Tuning a nanobody against the LysR family hca operon activator

The target, from a bacterial LysR family hca operon transcriptional activator: MELRHLRYFIGVVETGSFTAAAEHLHTAQPSLSRQIRDLEAYVGTTLLTRTSRHLELTNAGRVFLDEARLTLAQAEGFYPISTDGLKRADKLHITFACNWL

The starting binder, a nanobody: QVQLVESGGGLVQAGGSLRLSCAASGRTDDTISMGWFRQAPGKEREFVAAIAYYLGTTYYADSVKGRFTISRDNAKNTVYLQMNSLKPEDTAVYYCAALTAERSGDRYILEHYWGQGTQVTVSS

Predicted structure:
């Protein structure tokens, strides 16, 4: 699992649409769907389900969304490293990403 | 429940610009993103653009990339769509949408709430 899988998941949730997310991520919808299934297999639980009319997050999916957003923010430098206390906070976020990656 | 009021639609010549506004009110704590969809006569409603509440990530349909810009004024709880280089193909009713994640039992349902729509007409 790579950081791009987090971007794929977040994009689907934040647009509410596999089609819109696929356009943003410059990929095809079947490939995006496969990447989400691969992410769920890696994590060992369902995060996102589809009905004929709606997308739904499982409780695990809601938690994963919050942690994935924080992980990407740290990886992309939005959460700067500063003092030793803040470095420990950053370390906990990075450790979470490693546990999911 | 979130309520959405659009404004700024109208008639414009091809190559022109318009700015749409959408003011949100009511309960907004479940909101993941706000954005715009459009529907031309005889066509399905299609995604145009969205801006996420978390970090302000923007999403665009390919047909509008480079011409449209979505932005948000957090203080006014208002989202804007700046539409430049308009084409006759952009003619549609534009709907503001708020995407929410609402708890229902052991799930969070992703649901769109819609404004009334505002007409944009681009003449040649």
């Amino acid at each position: 699992m790579e950081l791009r899988h987090l971007r794929y998941f977040i994009g689907v949730v934040e647009t509410g649409s596999f089609t819109a997310a696929a356009e943003h991520l410059h990929t095809a919808q079947p490939s995006l769907s496969r990447q989400i299934r691969d992410l769920e297999a890696y994590v060992g639980t369902t995060l996102l389900t589809r009905t004929s009319r709606h997308l739904e997050l499982t409780n695990a999916g809601r938690v994963f969304l919050d942690e994935a957003r924080l992980t990407l923010a740290q990886a992309e430098g939005f959460y700067p490293i500063s003092t030793d206390g803040l470095k420990r906070a950053d370390k906990l976020h990075i450790t979470f990403a490693c546990n999911w990656l | 429940q979130v309520q959405l009021v659009e404004s700024g639609g109208g008639l414009v010549q091809a190559g022109g610009s318009l700015r749409l506004s959408c003011a949100a009110s009511g309960r907004t704590d479940d909101t993941i993103s706000m954005g715009w969809f459009r529907q031309a006569p005889g066509k399905e409603r299609e995604f145009v653009a969205a801006i996420a509440y978390y970090l302000g990530t923007t999403y665009y349909a390919d047909s509008v990339k480079g011409r449209f810009t979505i932005s948000r004024d957090n203080a006014k709880n208002t989202v804007y769509l700046q539409m430049n280089s308009l084409k006759p193909e952009d003619t549609a009713v534009y709907y503001c949408a708020a995407l929410t994640a609402e708890r229902s039992g052991d799930r969070y349902i992703l649901e769109h709430y819609w404004g009334q729509g505002t007409q944009v007409t681009v003449s040649s």

The site is mostly helical, including target V13, E14, T15, A20, H24, R62, R69, L72 and E76, with a strand at L55 to L57 alongside. Binder S33, A52, Y59 and L99 gather around target E14, while Y108 and L110 of CDR3 form backbone hydrogen bonds with the strand. Numbering runs sequentially along each chain, without an antibody scheme.

All structures and effects here are computed by a prediction model, not measured. Each candidate is built on the baseline, the best design so far, and compared with it. Mutations always refer to the binder.

The first candidate is Y54->P/T58->V/D106->R. In CDR2, Y54 rests against target R69 and T58 grazes target H24, while D106 in CDR3 brushes target T58 and N59. Predicted affinity is essentially unchanged, so the baseline stays. The new residues keep the same neighbors, and the backbone of binder Y53 gains a hydrogen bond to R69. Unless the effects cancel, the ring at 54 seems dispensable.

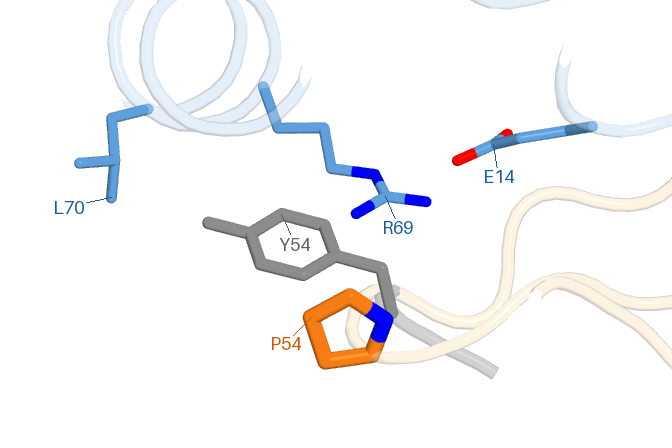
Y54->P near target E14, R69 and L70, with the old side chain gray, the new one orange and target residues blue. Throughout, dashed lines are the polar contacts of just the one model drawn; the text counts only contacts that most of the models share.

Next comes I32->R/L99->M/Y108->N. I32 in CDR1 contacts target V13 and E14, and L99 in CDR3 covers E14, T15 and G16. Y108 bonds to the backbone of target L57 and leans on N59 and R62. The candidate is predicted to bind far worse, with no reliable placement on the target. Disturbing several packing residues may be too much, but their separate effects are unknown.

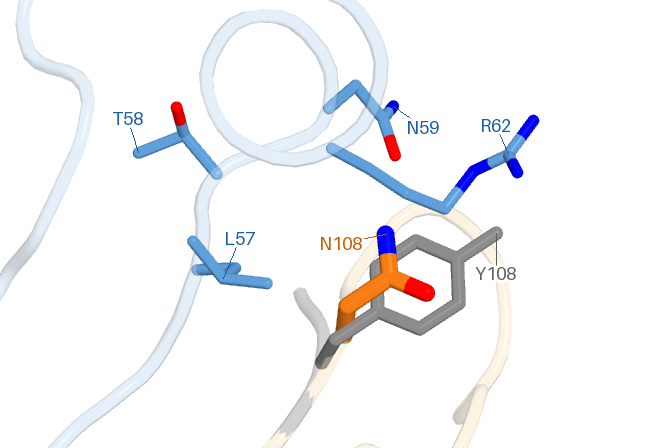
Y108->N beside target L57, T58, N59 and R62.

D106->Y replaces the aspartate that lightly touches target T58 and N59. Predicted affinity is lower. The tyrosine makes the same marginal contact, so its ring finds no new packing, and the contacts do not explain the loss.

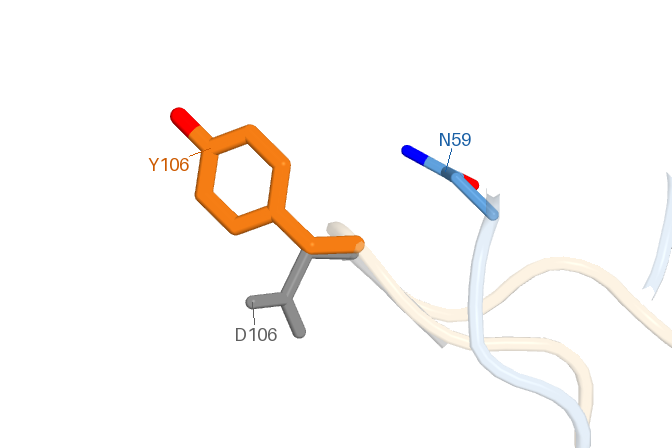
D106->Y next to target N59.

Y54->E changes the tyrosine lying against target R69. This comes out ahead in the prediction and becomes the baseline. The glutamate still contacts R69, and neighboring binder L55 now does too. A negative charge plausibly suits the arginine, although no salt bridge appears in the model.

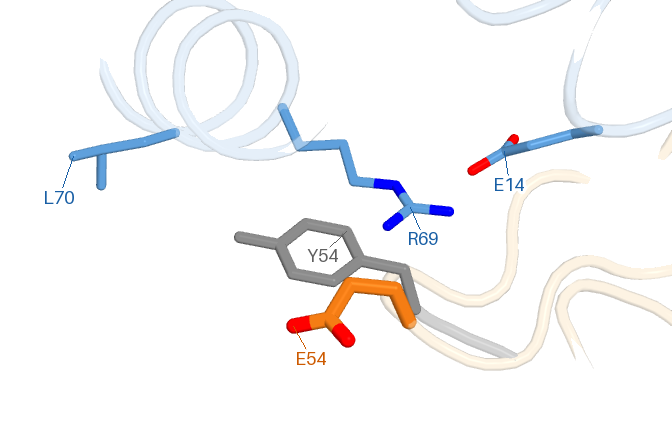
Y54->E with target E14, R69 and L70.

In S33->H/T57->N/Y59->R, all the original residues sit near target E14. S33 hydrogen bonds to its backbone and T57 just grazes it. Y59 also hydrogen bonds to E14 and packs against it and target G11, T15 and H24. The combination is computed to be strongly unfavorable and yields no dependable complex. Losing the contacts of S33 or Y59 is a likely cause, though no mutation is tested alone.

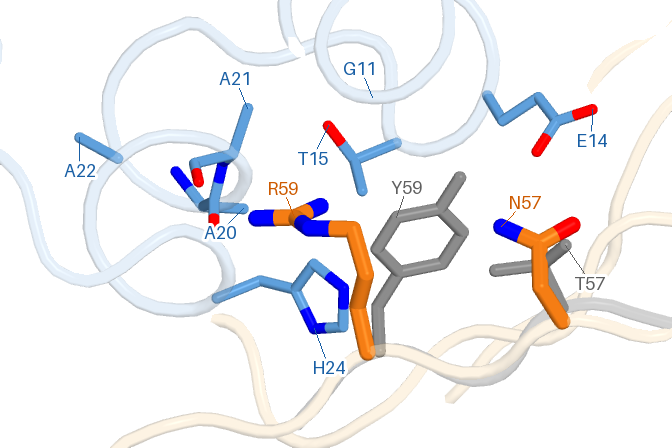
Y59->R and T57->N, overlaid on the baseline pose near target G11, E14, T15 and H24.

L99->E swaps the leucine covering target E14, T15 and G16. It is expected to reduce affinity sharply, and the model cannot settle on a bound position. A carboxylate here would probably be partly buried beside the negative E14, where leucine packs without any charge penalty.

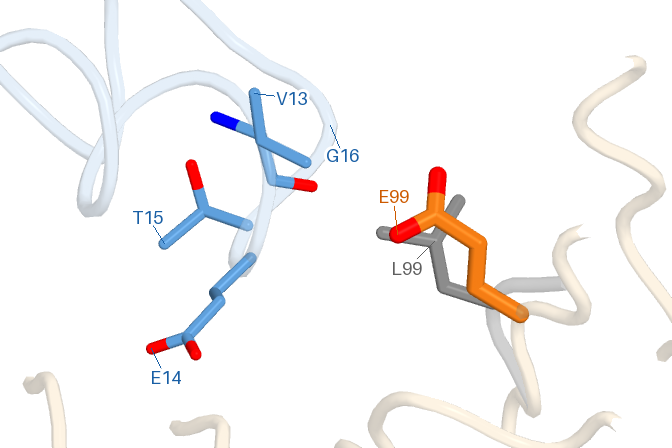
L99->E, overlaid on the baseline pose by target V13, E14, T15 and G16.

T57->R alters a CDR2 threonine that only skims target E14. Predicted affinity is higher, and the mutation joins the baseline. The arginine packs against target L72 and forms a salt bridge with E76. Elsewhere, the backbone of binder Y60 gains a hydrogen bond to target H24. The long side chain likely helps by reaching nonpolar surface and an opposite charge that threonine cannot.

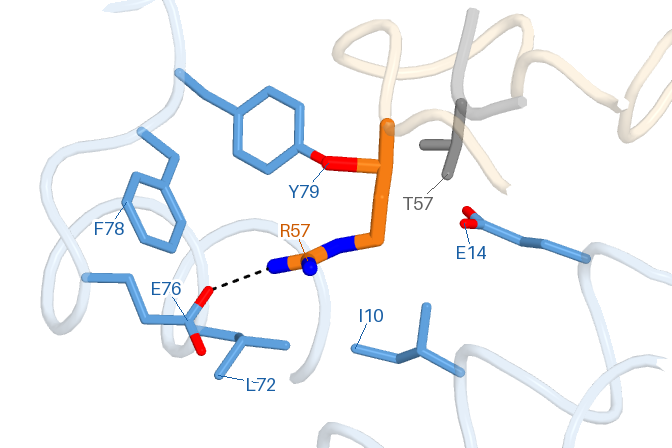
T57->R among target I10, E14, L72 and E76.

A52->R changes the small CDR2 residue that sits against target E14. The candidate falls far behind in the prediction and has no trustworthy pose. Pairing arginine with glutamate looks attractive, but alanine already touches E14, so there is probably no room for a long side chain.

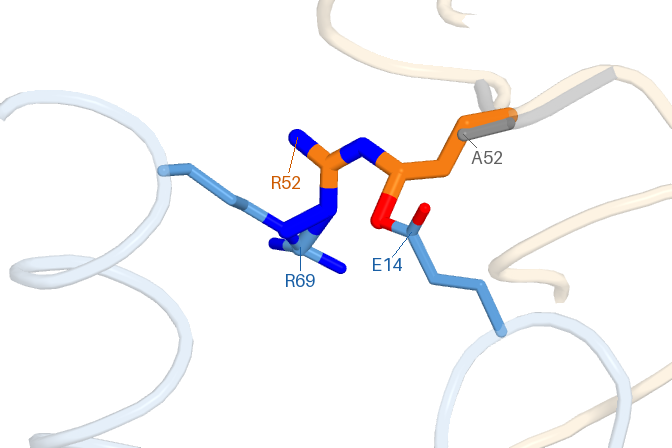
A52->R near target E14 and R69.

L55->Y replaces the CDR2 leucine in contact with target R69. The change is computed to be about neutral and is not kept. Tyrosine spreads over target R69, L70 and A73, and the backbone of binder I32 picks up a hydrogen bond to R69. This position seems to have space, but wider contact brings no clear predicted gain.

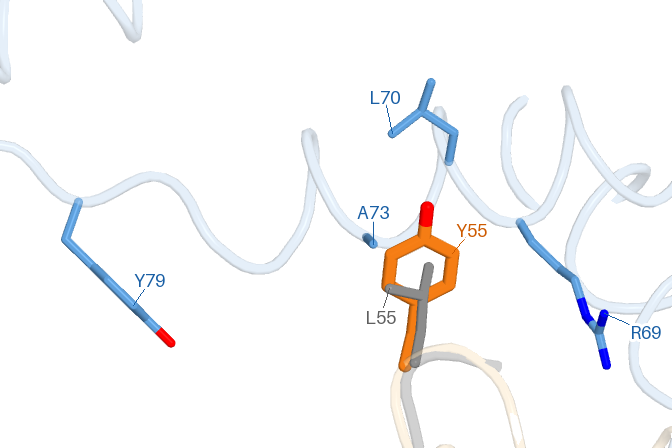
Y in place of L55, alongside target R69, L70 and A73.

D30->S/T31->I/A101->L changes two CDR1 residues and one in CDR3, none in steady contact with the target. The candidate is predicted to bind better, and all three mutations enter the baseline. L101 packs against target L57 and R62, while S30 and I31 still make no lasting contact. Binder H112 gains a hydrogen bond to the backbone of target T15, binder D62 no longer lies close to the like-charged target E23, and binder I32 loses its packing on E14. The leucine's new nonpolar contact is a plausible cause, but the credit belongs to the set.

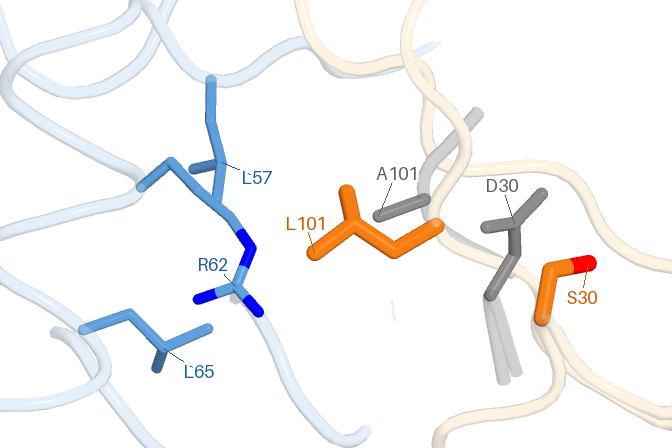
A101->L and D30->S, with target L57, R62 and L65.

S33->R replaces the CDR1 serine that hydrogen bonds to the backbone of target E14. Predicted affinity is much lower, and no convincing complex emerges. Serine fits close to the target's main chain, where arginine would likely crowd the interface despite its complementary charge. The same crowding could apply to the earlier histidine.

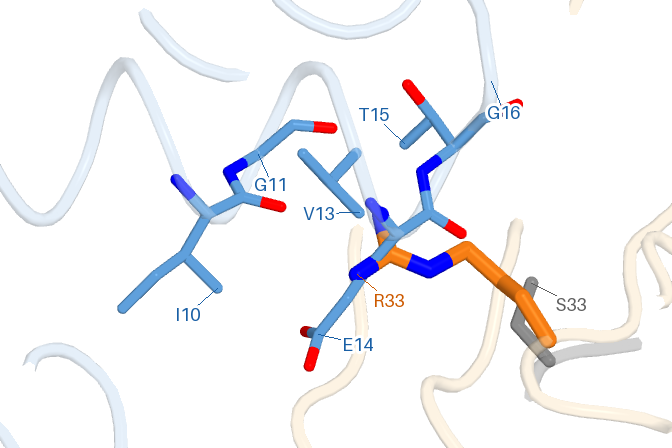
S33->R, overlaid on the baseline pose near target V13, E14 and T15.

The next candidate is I32->W/A52->H/E54->Q. By now I32 only brushes target V13 and R69, while A52 rests on E14 and E54 on R69. It is computed to be highly unfavorable, with its placement left uncertain. Histidine at 52 may crowd E14, as suspected for arginine, but the bulky tryptophan or the lost charge at 54 could also contribute.

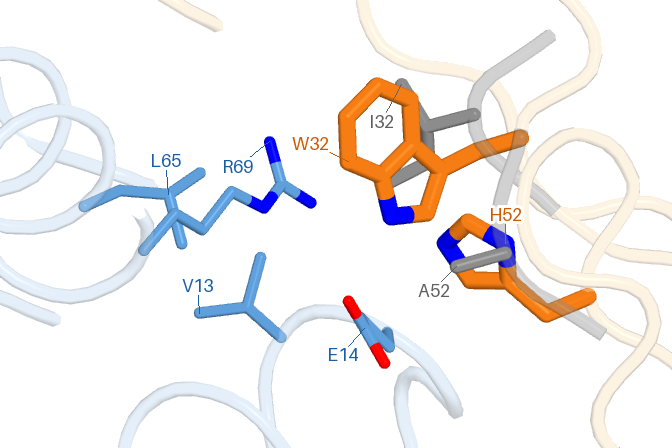
I32->W and A52->H near target V13, E14, L65 and R69.

A52->S/E54->Y/R107->Y again changes the residues touching target E14 and R69, along with CDR3's R107, which contacts target E56 and T58 and forms a salt bridge with E56. The candidate is predicted to bind much worse. S52 adds a hydrogen bond to E14 and Y54 still meets R69, but Y107 only skims target E56 and L57. Binder L55 loses contact with R69, I109 with E56, and H112 with T15. Giving up the salt bridge and reversing the helpful mutation at 54 probably both matter, and the serine's own effect is unknown.

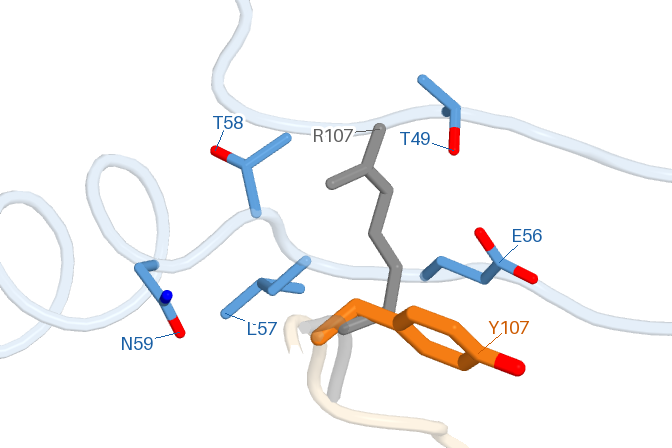
R107->Y beside target T49, E56, L57 and T58.

Y59->G/L99->F/Y108->R changes the tyrosine spanning target G11, E14, T15 and H24, the leucine over E14 to G16, and the tyrosine on L57, N59 and R62. These mutations are expected to reduce affinity greatly, and the model finds no credible pose. Glycine removes a broad contact, phenylalanine adds bulk, and arginine brings positive charge near target R62. Any of these could be responsible.

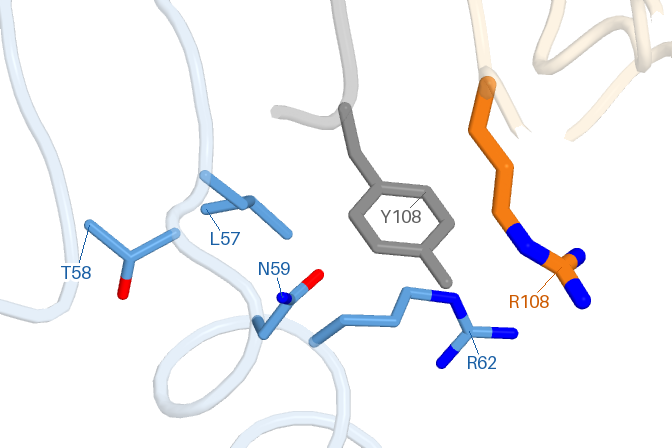
Y108->R, overlaid on the baseline pose by target L57, N59 and R62.

L110->W replaces a CDR3 leucine that packs against target V13 and L55 and pairs with the L55 backbone. It comes out far behind in the prediction. Tryptophan touches target V13, G16, L55, E56 and L57 and hydrogen bonds to the V13 backbone, but the pairing with L55 disappears and the nanobody shifts. Although binder I32 and Y108 gain packing, F47 loses target A20, R57 loses L72 and Y59 loses G11. The large ring apparently fits only by displacing the rest of the interface.

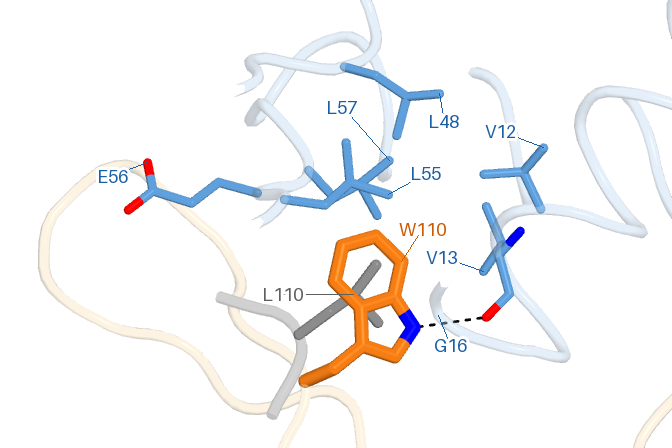
L110->W among target V13, G16, L55, E56 and L57.

In R57->G/T58->Y/Y108->N, binder R57 starts out engaging target L72 and E76, T58 grazes H24, and Y108 contacts L57, N59 and R62. Predicted affinity is far lower. G57 merely brushes target E14, and Y58 remains marginal at H24. N108 keeps the backbone bond and adds hydrogen bonds to target L57, N59 and R62, while binder R103 moves against the like-charged R62. Losing the arginine's salt bridge and packing is a likely cause, though it is not isolated here.

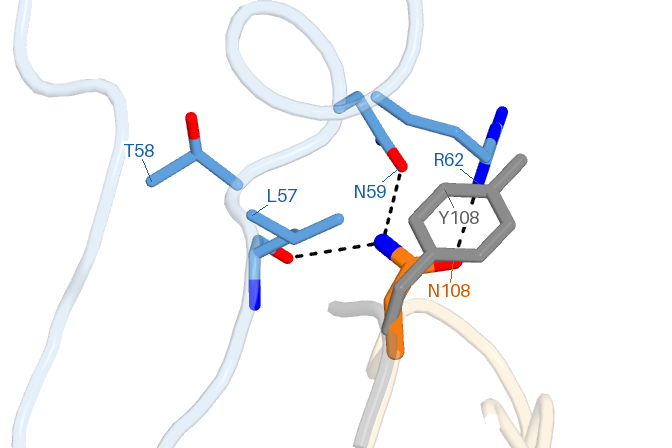
Y108->N with target L57, T58, N59 and R62.

The best design overall carries D30->S/T31->I/Y54->E/T57->R/A101->L. It comes out far ahead of the start in the prediction, with a confidently modelled interface.

Its sequence is: QVQLVESGGGLVQAGGSLRLSCAASGRTDSIISMGWFRQAPGKEREFVAAIAYELGRTYYADSVKGRFTISRDNAKNTVYLQMNSLKPEDTAVYYCAALTLERSGDRYILEHYWGQGTQVTVSS

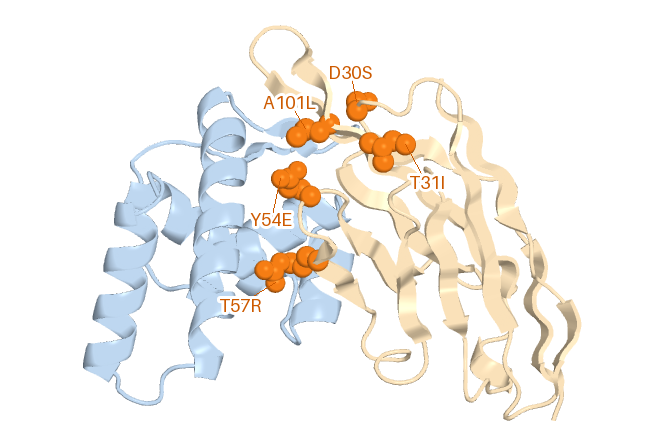
The whole final complex, with the target pale blue, the binder pale orange and side chains that differ from the start as orange spheres.

The predictions favor preserving the close fit around target E14, with small residues at binder 33 and 52, tyrosine at 59 and leucine at 99. They also favor keeping CDR3 paired with the target strand through the backbones of 108 and 110, with a leucine-sized side chain at 110 and arginine at 107 facing target E56. The support for Y59, Y108 and R107 is less direct, since they change only in combinations.

The predicted gains lie around this core: glutamate at binder 54 beside target R69, arginine at 57 reaching target L72 and E76, and, as part of a set, leucine at 101 against target L57 and R62. The predictions argue against long side chains at 33 or 52, negative charge at 99, tyrosine at 106 and tryptophan at 110. On this target, complementary charge and extra packing appear to help where there is room for them without disturbing the core.